A binding site that mixes leucines with acidic side chains poses a double problem: its nonpolar surface has to be covered, yet any charge buried alongside needs a partner to replace the water it loses. Such a site, largely helical, lay on the target here, a leucine rich repeat variant protein from Bifidobacterium.

The target sequence was: MAEGRAPPPEPPLVPTALMATDPETDPSILWTIAREEPRLRRWLVANPAASPALLETVSQLGGPGVRRALEVLLDEGDGNQSSLSSSTAKA

The starting binder, a 123-residue nanobody, was: QVQLVESGGGLVQAGGSLRLSCTASGRTISSFIMAWFRQAPGKERDRVSAIAWSGDTTWYHDSVKGRFTISRDNAKNTVYLQMNSLKPEDTAVYYCAASEGVIVRYEEDYDYWGQGTQVTVSS

Modelled complex:
């Protein structure tokens, strides 16, 4: 019997937040997410492998949570607030 | 090949306002994260404000939040810093900076710098 037989044809690709944040995700998939998935654009901002051109595009296109994600990106530079210094963890 | 030129600095009384401008030449600023830094005598150069590519996302140091507003006009290749309710503690040389990257935390993350414009706030 053939071991490693391919599974049935994959369902259409459904990008996920995990794919958007994964530094190993193929850049072509990241660009597809930027163009076609407004709800996932915010996660591209968190991807350490995202190019400046990709993030410029995400910034111009916008989407739910994109402004907040870009605020976090900008804030990391001066980070004078103590992260988690005394805060209760939130779920 | 990117040149940044600040203007609008000067002497102002406490409580007053100034608007700084930073005009770029050589390349359009649309591809840069832009920031304003300031350096008071004897102190390190600190980031005051930053603005993302689209212009709708901004960051402010806590010491200026609510008083300063950064904006950009990509068509004029210009970034602004509107400074209201100025205090003597705001006295510094103000620098415009541009980054080609996405890490914009510290002064070494910025690739291009203006010569600076002096802001002096008297009490």
């Amino acid at each position: 019997m053939a071991e490693g037989r391919a599974p049935p044809p994959e369902p259409p690709l459904v990008p996920t937040a995990l794919m958007a944040t994964d530094p190993e995700t193929d850049p072509s998939i990241l660009w597809t997410i930027a163009r076609e998935e407004p709800r996932l654009r915010r996660w591209l901002v968190a991807n350490p492998a995202a190019s400046p051109a990709l993030l410029e595009t995400v910034s111009q296109l916008g989407g739910p949570g994109v402004r907040r994600a870009l605020e976090v990106l900008l804030d990391e530079g001066d980070g004078n607030q103590s992260s988690l210094s005394s805060s209760t963890a939130k779920a | 090949q990117v040149q940044l030129v600040e203007s609008g600095g000067g002497l102002v009384q406490a409580g007053g306002s100034l608007r700084l401008s930073c005009t770029a030449s050589g390349r359009t600023i649309s591809s840069f994260i832009m920031a304003w830094f300031r350096q008071a005598p004897g102190k390190e150069r600190d980031r005051v404000s930053a603005i993302a590519w689209s212009g709708d996302t901004t960051w402010y140091h806590d010491s200026v939040k609510g008083r300063f507003t950064i904006s950009r006009d990509n068509a004029k290749n210009t970034v602004y810093l509107q400074m209201n309710s100025l205090k003597p503690e705001d006295t510094a040389v103000y620098y415009c900076a541009a980054s080609e990257g996405v890490i914009v935390r510290y002064e070494e993350d910025y690739d291009y710098w203006g010569q600076g414009t002096q802001v002096t706030v008297s009490s």

All structures were computed, and the effect of each substitution was inferred from a predicted interface, not measured. Numbering ran sequentially along each chain, without an antibody scheme.

At the outset, the binder's Ile33, Trp59 and Val104 gathered around target Leu74, whose backbone accepted a hydrogen bond from framework Arg47. In CDR2, Trp53, Ser54 and Thr57 lay along the target's helices, while CDR3 placed Val102 against target Pro52 and Leu55, and Arg105 against target Glu76 and Gly77. Each variant was built on and compared with the reference, the best design up to that point.

The substitution Ile103→Arg improved predicted binding. This CDR3 isoleucine had made no lasting contact, whereas arginine lay against target Gly77 and Asp78 and formed a backbone-to-backbone hydrogen bond with Gly77. Binder Thr57 lost touch with target Arg67. A positive side chain plausibly suited this acidic stretch, although no salt bridge appeared. The variant became the reference.

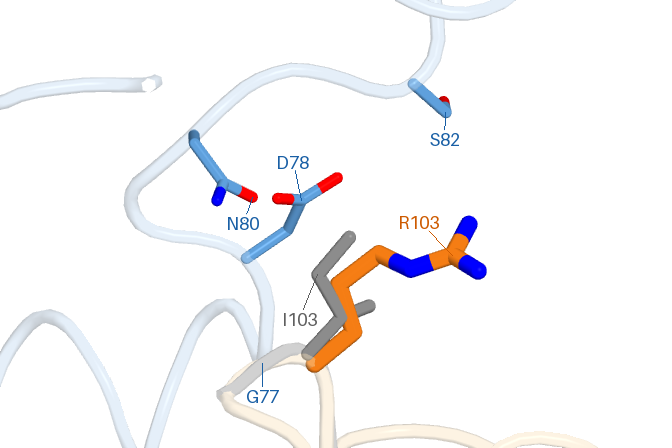
Ile103→Arg near target Gly77 and Asp78, with the old binder laid onto the new pose; the old side chain is gray, the new one orange and target residues blue. These views use one predicted model apiece and draw its polar contacts as dashes; the text counts only contacts that most of the models share.

Following Ser31→Arg and Trp53→Phe, the binder was predicted to hold the target far less tightly. In CDR1, arginine turned a glancing contact with target Glu56 into a salt bridge and reached target Ala53. Phenylalanine kept tryptophan's partners, target Leu55, Glu56 and Ser59, but the pose shifted and binder Ser54 left target Gln60. The smaller ring may have seated CDR2 poorly, or the arginine may have pulled it aside.

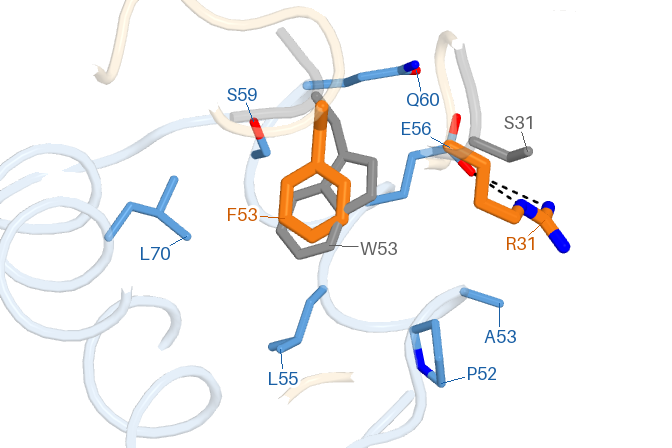
Trp53→Phe and Ser31→Arg beside target Leu55, Glu56 and Ser59.

When Ala52→Leu and Asp56→Asn were introduced in CDR2, the modelled complex was weaker. Leucine reached target Leu70 and Leu74, where alanine had only grazed Ser59 and Leu74; position 56 stayed at the fringe of target Arg67. However, binder Ile33 lost target Leu74, and binder Ser54 lost its hydrogen bonds to target Ser59. The leucine perhaps gained its contacts by crowding out its neighbours.

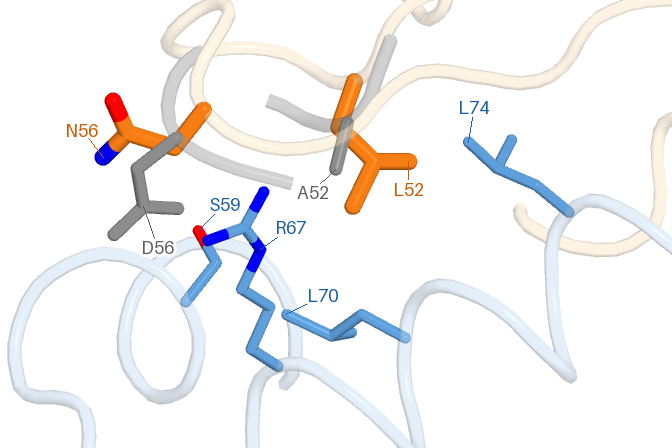
Ala52→Leu and Asp56→Asn with target Ser59, Arg67, Leu70 and Leu74.

For the variant carrying Ser54→Leu and Thr57→Gln, predicted affinity declined sharply. Serine had hydrogen-bonded to target Ser59, and threonine had rested on target Leu70 and Glu71; afterwards, the binder could not be placed reliably. Leucine has no hydrogen-bonding side chain and glutamine needs more room than threonine, so either could have been responsible.

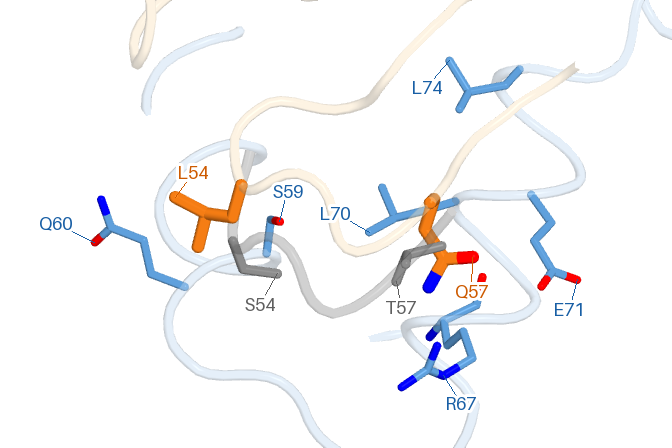
Thr57→Gln and Ser54→Leu with target Ser59, Gln60, Leu70 and Glu71.

The Ala50→Thr variant, set against the reference, was a weaker binder in the prediction. Both side chains, at the start of CDR2, merely brushed target Leu74, so the contacts did not explain the loss. A branched, polar group may have fitted poorly beside that leucine.

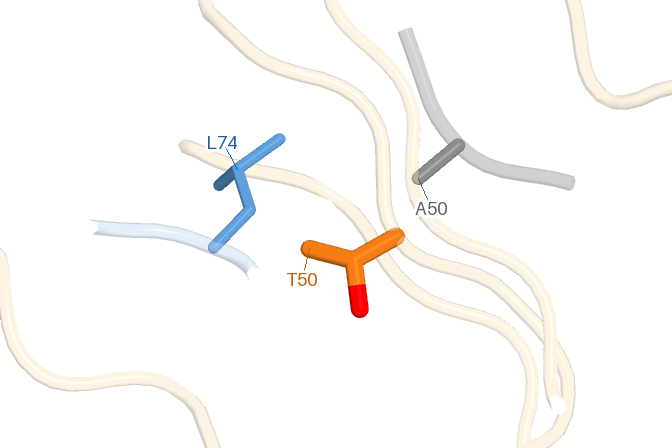
Ala50→Thr beside target Leu74.

Together, Ser30→Asp, Ala52→Val, Ser54→His and Asp56→Gly improved predicted binding. Valine reached target Leu70 and Leu74 without displacing binder Ile33. Histidine retained the backbone hydrogen bond to target Ser59 and the contact with Gln60, and added a hydrogen bond to target Glu56. Positions 30 and 56 remained peripheral, though the backbone of binder Gly55 now bonded to target Arg67, and binder Trp53 left target Ser59. Better filling by valine and histidine was a reasonable explanation, but no substitution was isolated. All four passed into the new reference.

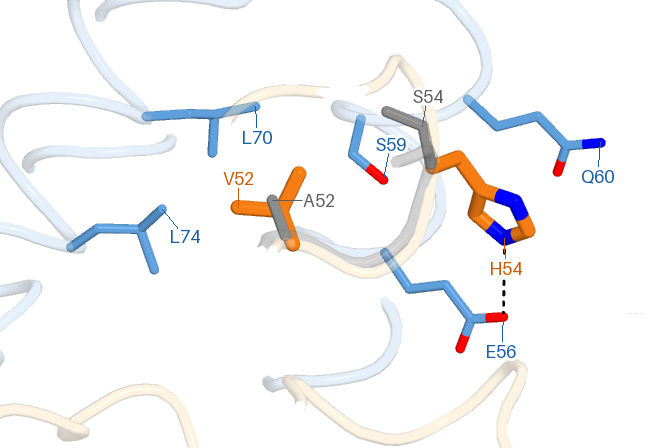
Ser54→His and Ala52→Val against target Glu56, Ser59, Gln60, Leu70 and Leu74.

Following Ile33→Phe, Gly55→Tyr, Val102→Tyr and Arg103→Leu, the binder was expected to bind much less tightly. No dependable pose emerged. Aromatic rings had replaced the isoleucine on target Leu74, the glycine bonded to target Arg67 and the valine on target Pro52 and Leu55, while leucine removed the charge near target Asp78. So much added bulk may have prevented the surfaces from meeting.

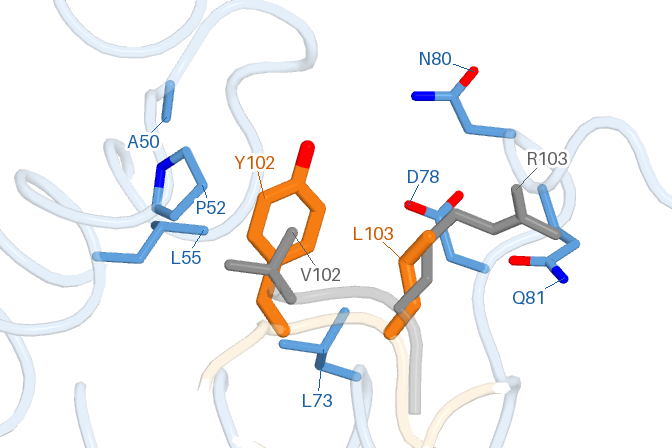
Val102→Tyr and Arg103→Leu with target Pro52, Leu55, Leu73 and Asp78.

When Asp30→Ser and Thr57→Ala were introduced, the predicted complex was tighter. The restored serine, like aspartate, only skimmed target Glu56, and alanine kept threonine's contacts with target Leu70 and Glu71. Hydrogen bonds were actually lost, from binder His54, Gly55 and Val104 to target Glu56, Arg67 and Gly77 respectively, so the contacts did not account for the gain. Removing a negative charge near target Glu56, or trimming position 57, might have helped. This variant became the reference.

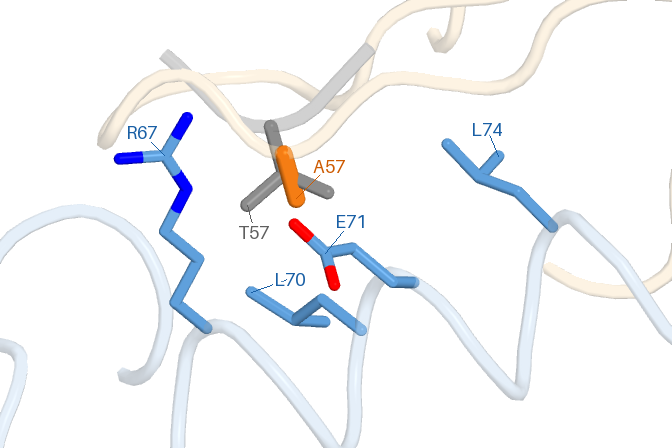
Thr57→Ala beside target Arg67, Leu70, Glu71 and Leu74.

For the combination of Val52→Thr, Thr58→Arg, Tyr106→His and Asp111→Asn, computed affinity fell steeply. Threonine at 52 kept target Leu74 but lost Leu70, and binder His54 gave up target Ser59 as binder Trp53 regained it. Position 58 stayed marginal, and the two CDR3 positions made no steady contact. Threonine is shaped much like valine, so a hydroxyl among the target's leucines was a plausible, though unisolated, cause.

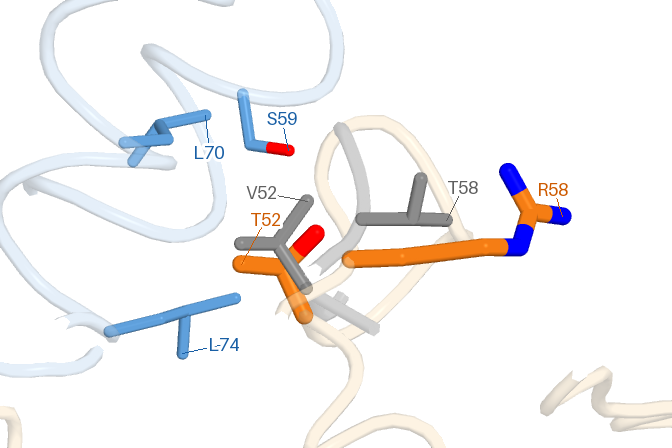
Val52→Thr and Thr58→Arg with target Ser59, Leu70 and Leu74.

The variant with Ser30→Tyr and Val52→Trp was predicted to be a far weaker binder than the reference. It had no trustworthy pose. Serine had sat at the rim near target Glu56, but valine had nestled against target Leu70 and Leu74, where an indole was probably too large. That reading agreed with the earlier result for leucine at 52.

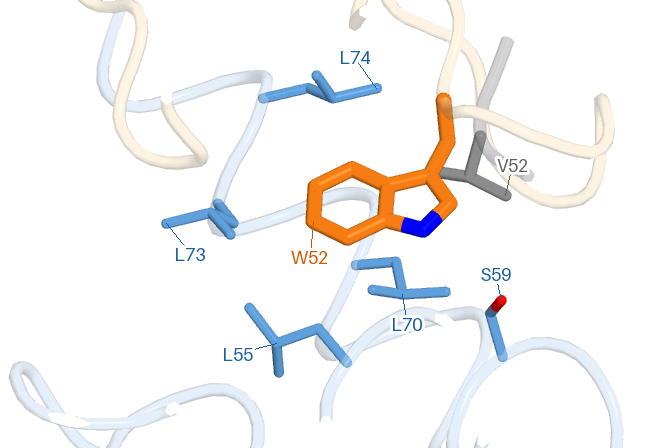
Val52→Trp with target Leu55, Ser59, Leu70 and Leu74.

The substitution Tyr106→Ala left predicted binding essentially unchanged. Neither residue at this CDR3 position made persistent contact with the target, so the ring appeared dispensable. With no gain, the reference kept its tyrosine.

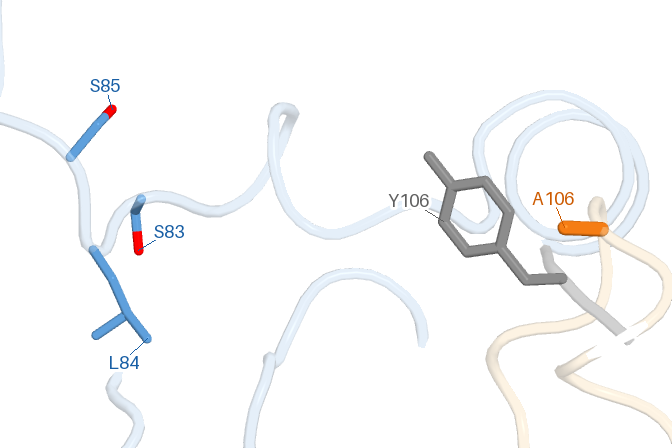
Tyr106→Ala with target Ser83, Leu84 and Ser85.

Following Ser30→Asn, Val102→Leu, Arg103→Tyr and Val104→Leu, the binder was expected to bind about as tightly as the reference. Position 30 stayed peripheral, and Leu102 kept valine's hold on target Pro52 and Leu55. Arg103 had by now drifted to a faint contact with target Pro48 and Leu73; tyrosine instead lay on target Asp78 and Gly79. Leu104 pressed more firmly on target Leu74 and made a backbone hydrogen bond to target Gly77, while binder Ala57 lost target Glu71. Gains and losses may have cancelled, and the reference stood.

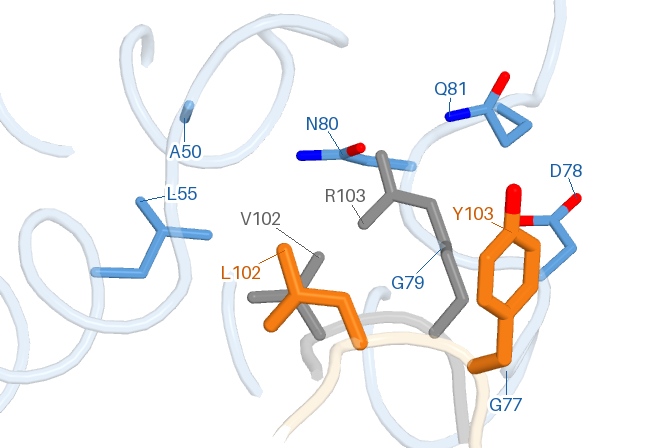
Val102→Leu and Arg103→Tyr with target Leu55, Gly77, Asp78 and Gly79.

When Val104→Leu was introduced alone, the computed complex was weaker. Valine had only grazed target Leu74, and leucine did little more, brushing Leu74 and Glu76. These contacts gave no clear reason for the decline, but the closer fit of Leu104 in the previous variant apparently depended on the accompanying substitutions.

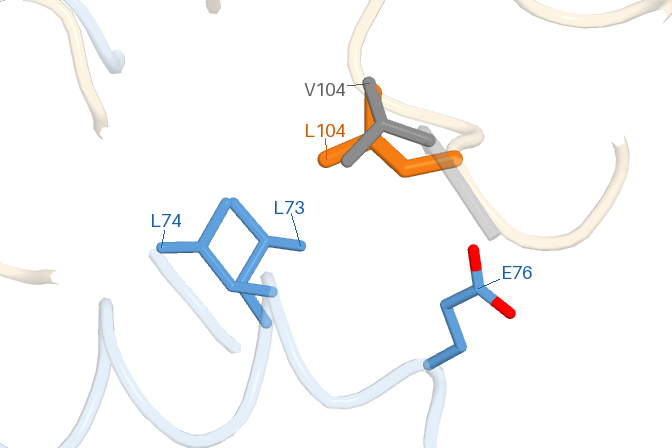
Val104→Leu near target Leu73, Leu74 and Glu76, with the old binder laid onto the new pose.

For the CDR3 variant with Ser99→Gly, Val102→Phe, Asp109→Ser and Asp111→Gly, predicted affinity declined. Phenylalanine kept target Pro52 and Leu55 and spread onto target Ala50, Ser51 and Leu73; the other positions had no stable contact before or after. Wider contact did not guarantee a better interface. The ring may have fitted awkwardly, or the new glycines may have loosened the loop.

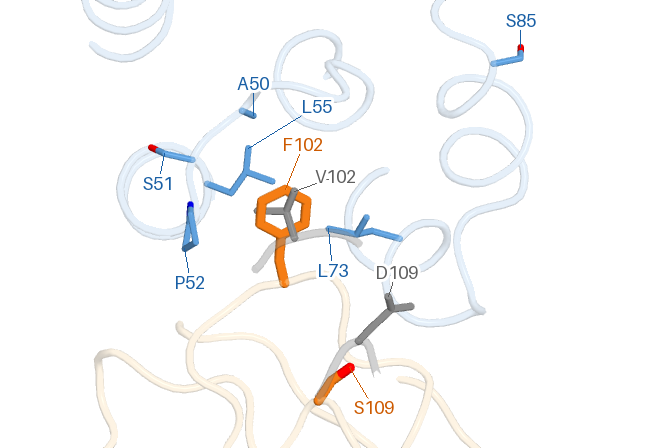
Val102→Phe and Asp109→Ser with target Ala50, Ser51, Pro52, Leu55 and Leu73.

The variant bearing Ile33→Arg, Arg105→Tyr, Asp109→Pro and Asp111→Asn was modelled as a much weaker binder than the reference. Its placement on the target was uncertain. A charge had replaced the isoleucine on target Leu74, and the arginine lying against target Glu76 and Gly77 was gone. Either could have been costly, and although neither aspartate had steadily touched the target, proline might have distorted CDR3.

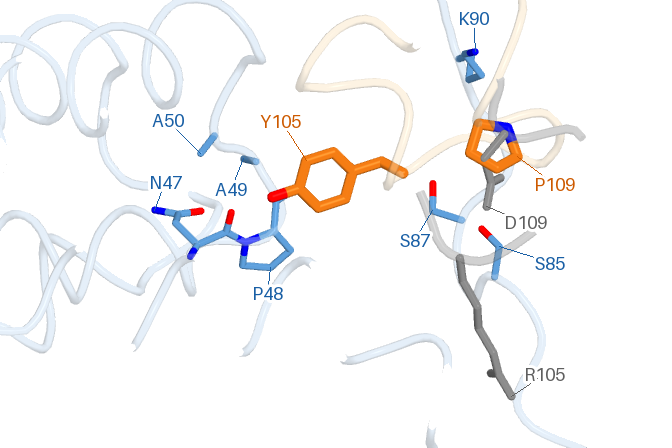
Arg105→Tyr and Asp109→Pro with target Asn47, Pro48, Ala49 and Ala50, the variant laid onto the earlier design's pose.

Together, Ile33→Glu, Trp53→Phe, Gly56→Met and Thr58→Ala greatly weakened predicted binding. Again no reliable complex was obtained. Previously, isoleucine had covered target Leu74, tryptophan had rested on target Leu55 and Glu56, the glycine backbone had bonded to target Arg67, and threonine had been marginal. Glutamate would be a poor partner for a leucine, but the smaller ring at 53 or the loss of glycine's flexibility could also have contributed.

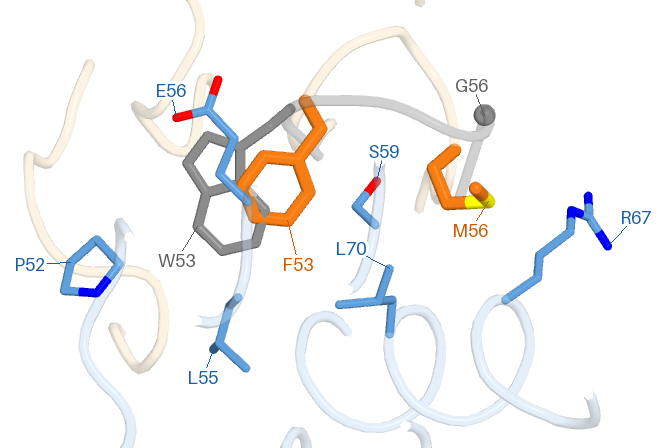
Trp53→Phe and Gly56→Met with target Leu55, Glu56, Ser59 and Arg67.

Following Arg103→His, the binder was predicted to bind about as tightly as before. Arginine's faint contacts with target Pro48 and Leu73 gave way to no steady contact at all. Whatever arginine had contributed earlier, it seemed replaceable in this setting, and the reference was retained.

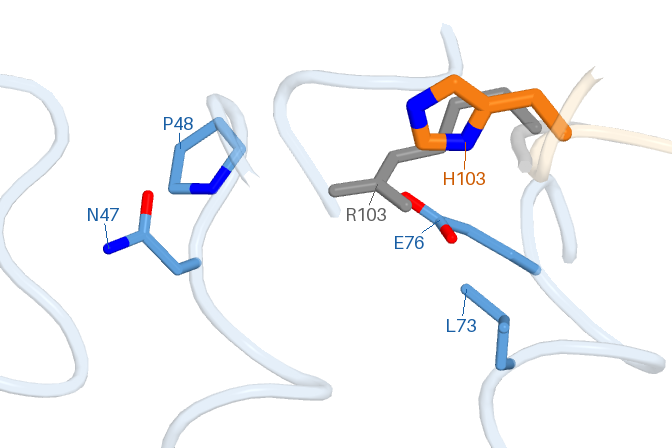
Arg103→His near target Pro48, Leu73 and Glu76.

When Ser31→Ala and Asp109→Asn were introduced, the modelled complex was about as strong as the reference. Alanine skimmed target Glu56 as serine had, and position 109 still lacked a lasting contact. Binder His54 regained its hydrogen bond to target Glu56 without evident benefit, so neither substitution was kept.

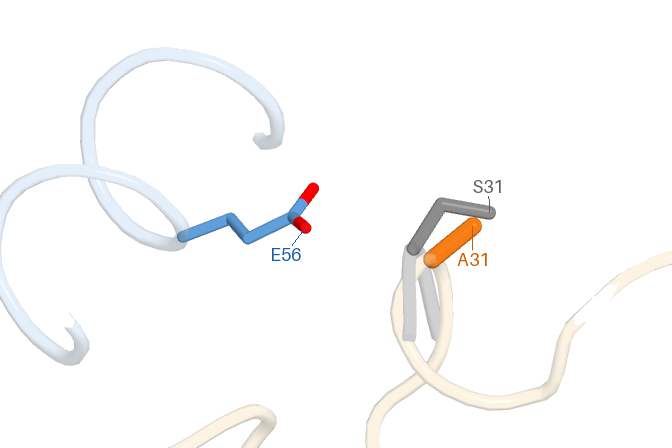
Ser31→Ala beside target Glu56.

The best design overall was therefore the reference established by Asp30→Ser and Thr57→Ala. It differed from the start by Ala52→Val, Ser54→His, Asp56→Gly, Thr57→Ala and Ile103→Arg, and was predicted to bind far better, with a confidently modelled interface.

Its sequence was: QVQLVESGGGLVQAGGSLRLSCTASGRTISSFIMAWFRQAPGKERDRVSAIVWHGGATWYHDSVKGRFTISRDNAKNTVYLQMNSLKPEDTAVYYCAASEGVRVRYEEDYDYWGQGTQVTVSS

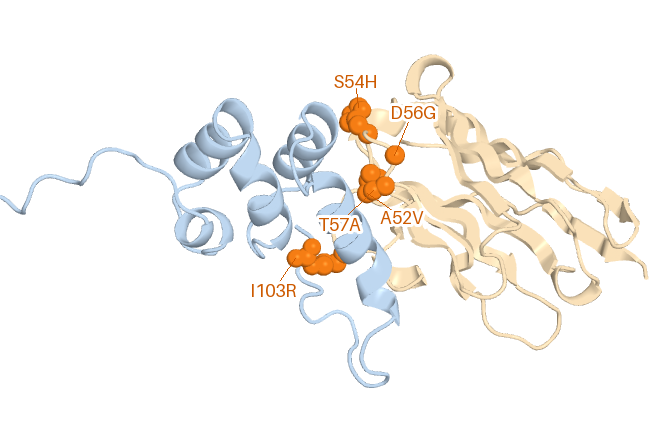
The final complex, with the target pale blue, the binder pale orange and side chains that differ from the start as orange spheres.

The predictions favored a close nonpolar fit around target Leu70 and Leu74, supplied by binder Ile33, Val52, Ala57 and Trp59. Position 52 appeared to need a modest hydrophobic side chain and position 57 a small one, though neither was changed alone. Nearby, the favored binder had Trp53 on target Leu55 and Glu56, an aliphatic residue at 102 on target Pro52 and Leu55, and a side chain capable of hydrogen bonding at 54, beside target Ser59 and Gln60.

Polar contacts framed this core. Binder Arg47 bonded to the backbone of target Leu74, the Gly56 backbone to target Arg67, and Trp59 to target Asp75 and Asp78, while binder Arg105 lay against target Glu76 and Gly77. Arg47 and Trp59 were never varied, so their importance rested on the structures alone. Binder positions 103 and 106 tolerated some change.

Taken singly, threonine at 50 and leucine at 104 were disfavored. Within combinations, the predictions also counted against charge or an aromatic ring at 33, bulk or a hydroxyl at 52, phenylalanine at 53 and aromatic residues at 102. Overall, they favored side chains sized to the target's leucine surface over those that simply reached more of it.